The target, a PARP-type domain-containing protein: MDEHTLREKARSVLHNGKLPNRRPDRTWGGPGVGAACAICDLPVARDQMEFEIQFVRDGDSPGLDKYHVHIRCFAAWELERKRDEH

The starting binder, a nanobody (both chains numbered sequentially): ELQLVESGGGLVQAGGSLTVSCAASGFTLSDVFTGWSRQAPGKERELVAMIIPDGSAAYADTVEGRFTISRDNAKNTLYLQMNSLKPEDTAMYYCVAFPDDDDDDDIDDYQYWGQGTQVTVSG

The modelled site spanned target strand residues, including Arg26 to Pro31, Met49 and Phe51, and a helical surface running from Ile71 to Lys82. Nearby loops and the target's N-terminus completed it. Nothing was measured in a lab: the structures were computed, and so was the effect of every substitution.

The first step put valine in place of Ile107 in the binder's CDR3, and the variant showed unchanged predicted binding. Neither version could be placed on the target with confidence, so there were no contacts to interpret. The starting design remained the parent sequence, meaning the best design so far, on which the next step was built.

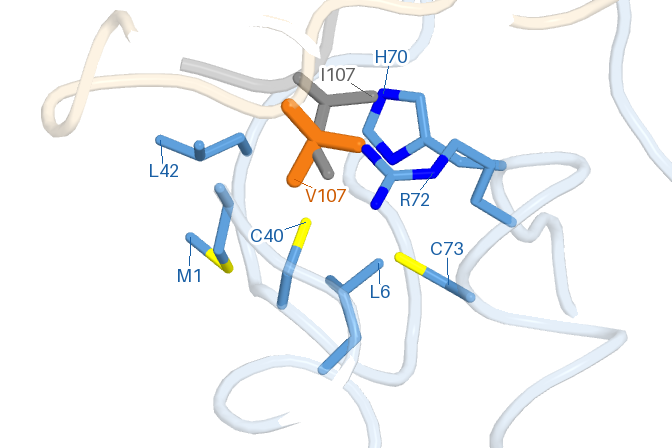
Valine (orange) in place of binder Ile107 (gray), with target residues in blue, including Leu42, His70 and Cys73. Here and below, any dashes link polar atoms that lie close in one sampled model; the text goes by what most predictions agree on, which may be fewer bonds.

For asparagine in place of Gln111 in CDR3, the model expected binding to fall. The amide side chain became one carbon shorter, but with the binding mode still uncertain, the structures offered no explanation. Gln111 stayed.

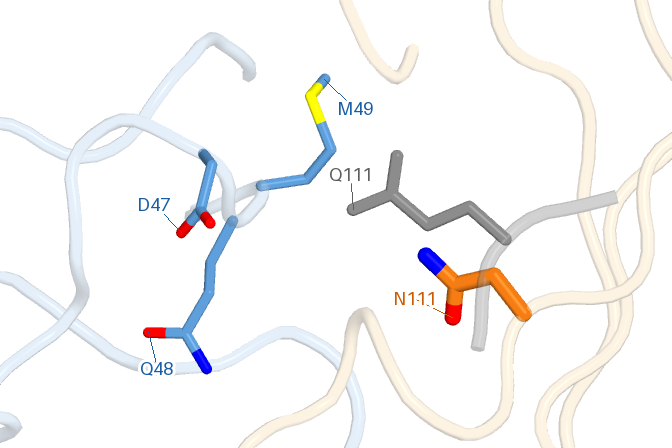
Asparagine in place of binder Gln111, with target Asp47, Gln48 and Met49.

Given leucine in place of Asp105, also in CDR3, the binder was predicted to bind worse. This traded a charge in a very acidic loop for a hydrophobic group. Again there was no reliable complex to explain the result, and the substitution was dropped.

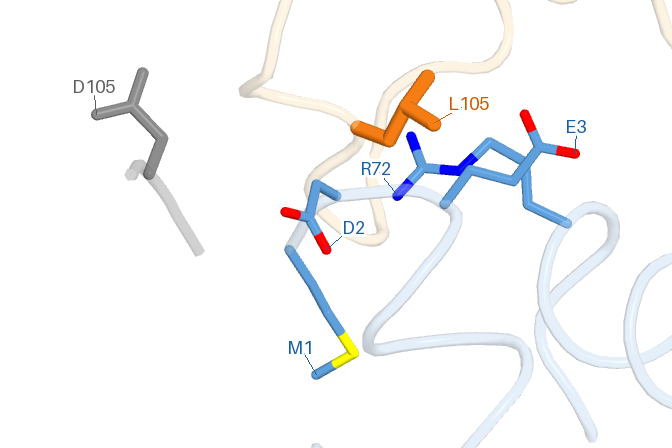
Leucine in place of binder Asp105, the old binder overlaid on the new pose, with target Met1, Asp2, Glu3 and Arg72.

Once isoleucine went in place of Ala58 in CDR2, the modelled binder held the target more tightly. A well-defined complex appeared where there had been none, with Ile58 resting against target Phe51 and Phe74. The larger hydrophobic side chain probably reached an aromatic patch that alanine's methyl could not cover. This became the parent sequence.

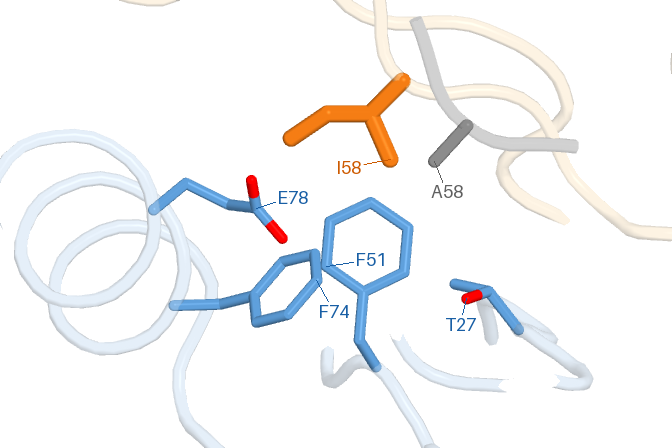
Isoleucine in place of binder Ala58, with target Thr27, Phe51, Phe74 and Glu78.

The variant with leucine in place of Asp109 in CDR3 showed poorer predicted binding. The aspartate had lain against target Gln48 and hydrogen-bonded to the backbone of target Met49. Leucine's side chain cannot make that bond, and the binder's placement became uncertain again, so Asp109 was kept.

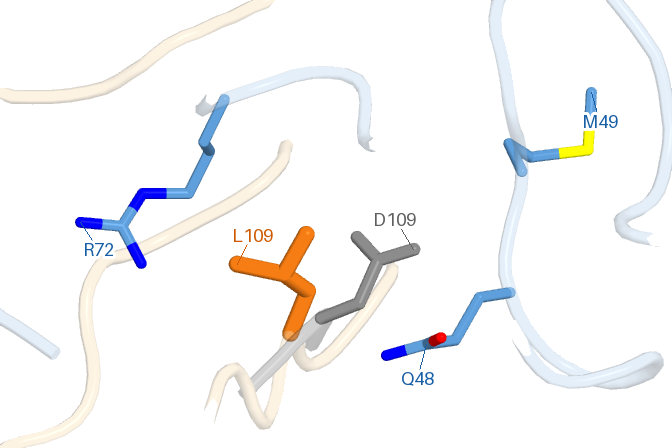
Leucine in place of binder Asp109, with target Gln48, Met49 and Arg72.

For isoleucine in place of the same Asp109, binding was expected to fall. Isoleucine only grazed target Gln48 and lost the hydrogen bond, and a new contact between binder Gln111 and target Gln48 did not compensate. The position seemed to prefer a polar side chain, and the parent sequence stood.

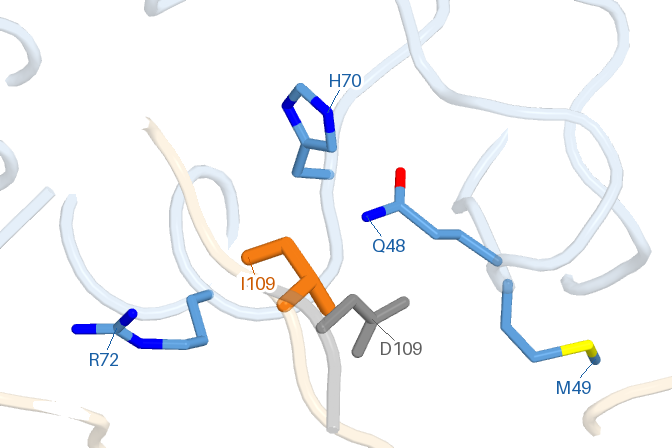
Isoleucine in place of binder Asp109, with target Gln48, Met49, His70 and Arg72.

With phenylalanine in place of Ile107, the binder was predicted to bind about the same. Both residues touched target Met1, His70 and Cys73 and made a backbone hydrogen bond to target Gln48. The ring exchanged target Leu42 for Leu6 and Cys40, apparently an even trade, and was not carried forward.

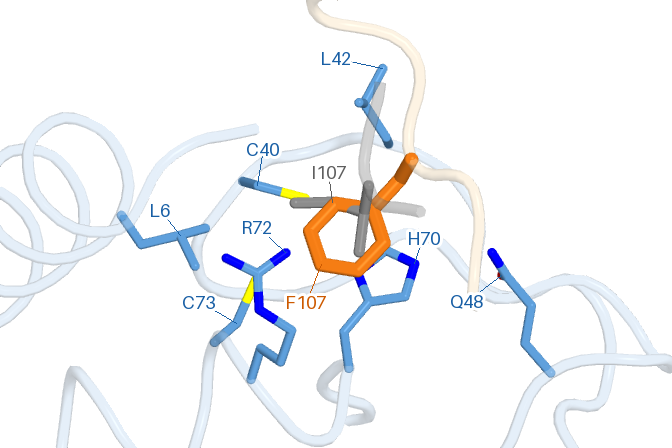
Phenylalanine in place of binder Ile107, with target residues including Leu6, Cys40, His70 and Cys73.

After arginine went in place of both Asp102 and Ile107 in CDR3, the modelled binder bound much as before. Asp102 had only brushed target Asp2, but Ile107 had been well packed, and neither arginine kept a lasting contact. Binder Asp106 also lost its backbone hydrogen bond with target Met1. This stretch may have contributed less than its contacts suggested, although the substitutions could have offset each other. Neither was kept.

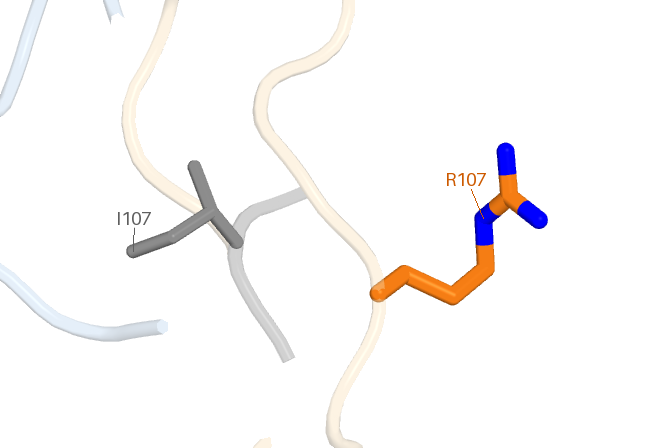
Arginine in place of binder Ile107, the old binder overlaid on the new pose, with no target residue near enough to draw.

The variant carrying leucine in place of Phe33 in CDR1 showed far better predicted binding. Leucine kept the ring's contacts with target Arg72 and Ala75 and added Ile71, while binder Asp100 now packed against target Arg72. A smaller aliphatic side chain plausibly let the binder settle more snugly on the helix. This became the parent sequence, with Ile58 retained.

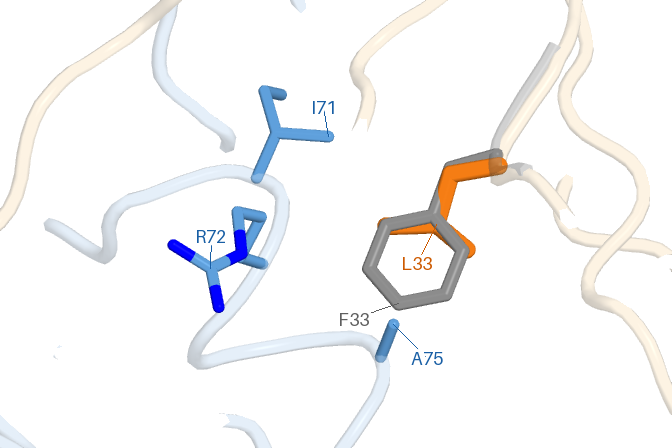
Leucine in place of binder Phe33, with target Ile71, Arg72 and Ala75.

For tyrosine in place of the new Leu33, the model expected binding to drop. Tyrosine hydrogen-bonded to target Glu3 and still met Arg72 and Ala75, but no longer Ile71. Taken with phenylalanine, this suggested that an aromatic ring fitted poorly here, even with a hydrogen bond to offer. Leucine stayed.

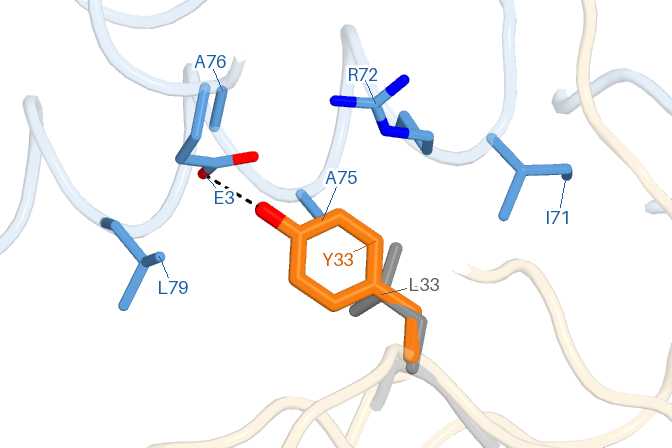
Tyrosine in place of binder Leu33, with target residues including Glu3, Ile71, Arg72 and Ala75.

Given glutamate in place of Ser56 in CDR2, the binder was predicted to bind no differently. Serine's hydrogen bond to target Lys82 gave way to packing and a salt bridge with the same lysine. Charged groups pay to shed water when they pair, which may have cancelled the gain. The parent sequence kept serine.

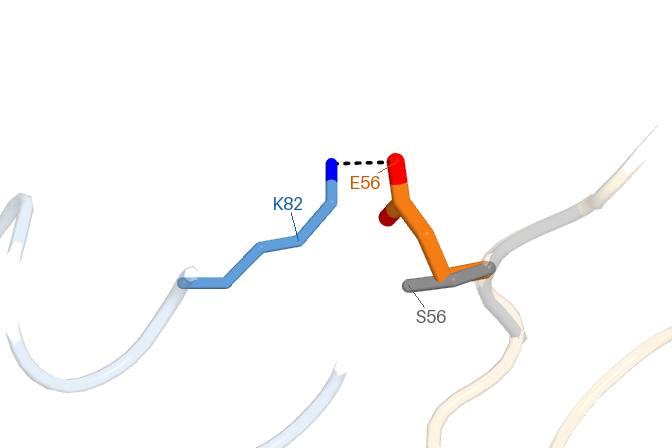
Glutamate in place of binder Ser56, with target Lys82.

Once methionine stood in place of Phe98 in CDR3, the modelled binder held the target more loosely. The ring had covered target Met49 and Ile71, whereas methionine reached only Ile71. Binder Asp100 also lost its packing and salt bridge with target Arg72, and binder Gln111 its hydrogen bond to the backbone of target Asp47. New contacts from binder Leu47 to target Met49 and binder Ile107 to target Met1 did not make up the difference, so Phe98 remained.

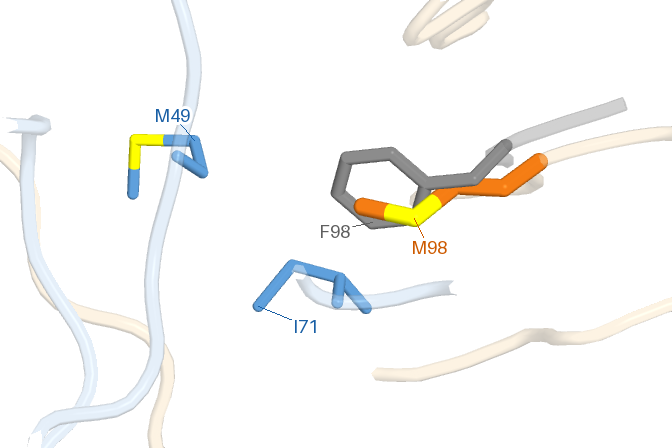
Methionine in place of binder Phe98, with target Met49 and Ile71.

The variant with asparagine in place of Asp101 in CDR3 showed essentially unchanged predicted binding. The aspartate had skimmed target Met1, Asp2 and Arg72, while asparagine made a backbone-to-backbone hydrogen bond with Met1. The charge there seemed to matter little, and the substitution was not adopted.

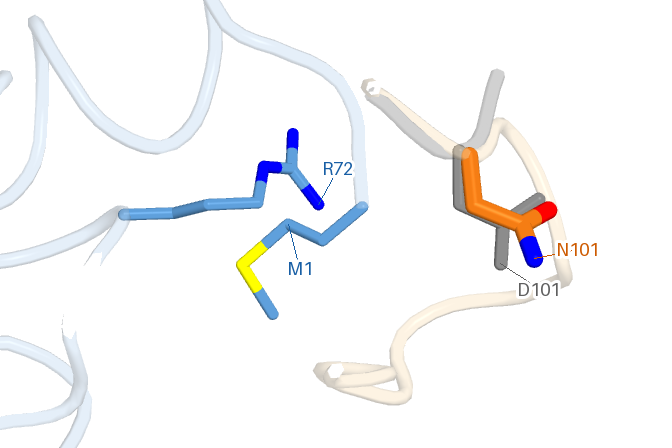
Asparagine in place of binder Asp101, with target Met1 and Arg72.

For isoleucine in place of Leu33 together with threonine in place of Ala57 in CDR2, the model expected binding to rise. Ile33 sat against target Arg72 and Ala75 without leucine's contact with Ile71, and binder position 57 had no consistent contact before or after. The contacts did not explain the gain, and neither substitution could be credited alone. Both entered the parent sequence.

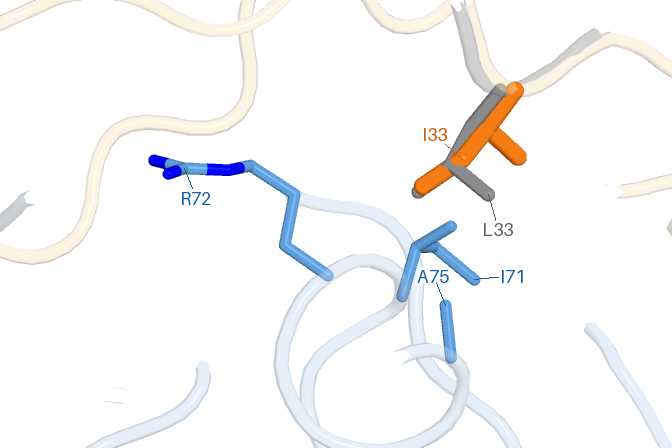
Isoleucine in place of binder Leu33, with target Ile71, Arg72 and Ala75.

With phenylalanine in place of Asp109, the binder was predicted to bind worse. The aspartate had leaned on target Gln48, but the ring went to target His70, Arg72 and Cys73. It apparently displaced binder Ile107, which lost target Leu6, His70 and Cys73. Binder Gln111 gained contacts with target Gln48 and Met49, including a hydrogen bond, yet this hydrophobic replacement was discarded like the earlier ones at the position.

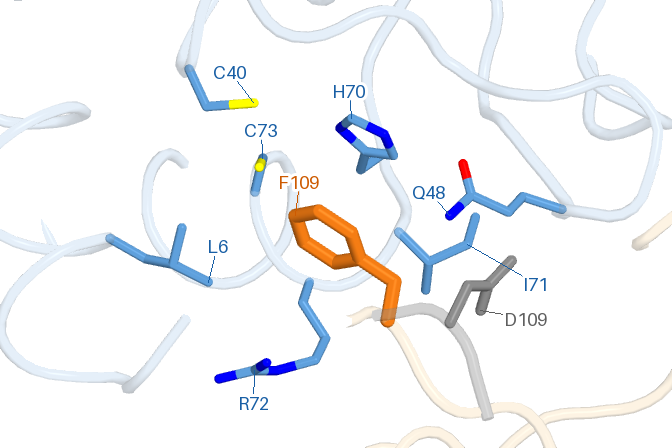
Phenylalanine in place of binder Asp109, with target residues including Gln48, His70, Arg72 and Cys73.

Once leucine was put in place of Phe98, the modelled binder bound far more loosely. Like methionine, leucine kept target Ile71 but lost Met49, and binder Gln111 again lost its hydrogen bond to target Asp47. Binder Arg45 and Gln111 picked up target Met49 without rescuing the variant. The broad ring was probably needed to span Met49 and Ile71 and to position the rest of CDR3, and it stayed.

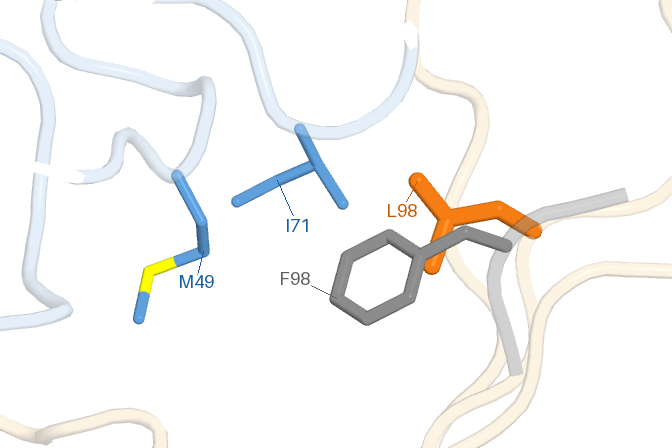
Leucine in place of binder Phe98, with target Met49 and Ile71.

The best design overall carried Ile33, Thr57 and Ile58, and was predicted to bind far better than the start, with a confidently modelled interface: ELQLVESGGGLVQAGGSLTVSCAASGFTLSDVITGWSRQAPGKERELVAMIIPDGSTIYADTVEGRFTISRDNAKNTLYLQMNSLKPEDTAMYYCVAFPDDDDDDDIDDYQYWGQGTQVTVSG

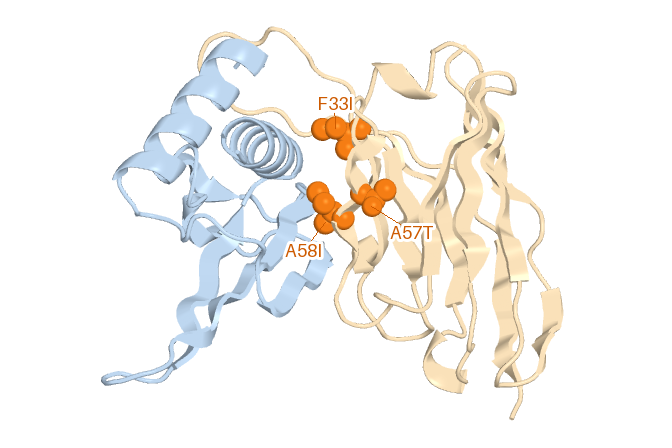
The final complex, with the target pale blue, the binder pale orange and side chains that differ from the start as orange spheres.

For this target, the predictions favored a hydrophobic center with closely matched shapes. That meant isoleucine at binder position 58 against target Phe51 and Phe74, a branched aliphatic residue at 33 against target Arg72 and Ala75, and phenylalanine at 98 across target Met49 and Ile71. Binder Leu47, Met50, Ile52 and Trp113 extended that packing in the final model, though they were never varied.

Around the center, the predictions favored keeping binder Asp109 beside target Gln48 and binder Gln111 within reach of the target Asp47 backbone. Binder Asp61, Glu64 and Asp100, also never varied, formed salt bridges with target Arg26, Arg23 and Arg72, respectively. Binder positions 56, 101, 102 and 107 tolerated what was tried without benefiting. The choices to avoid, by these predictions, were aromatic rings at 33, hydrophobic residues at 109 and aliphatic replacements for the ring at 98.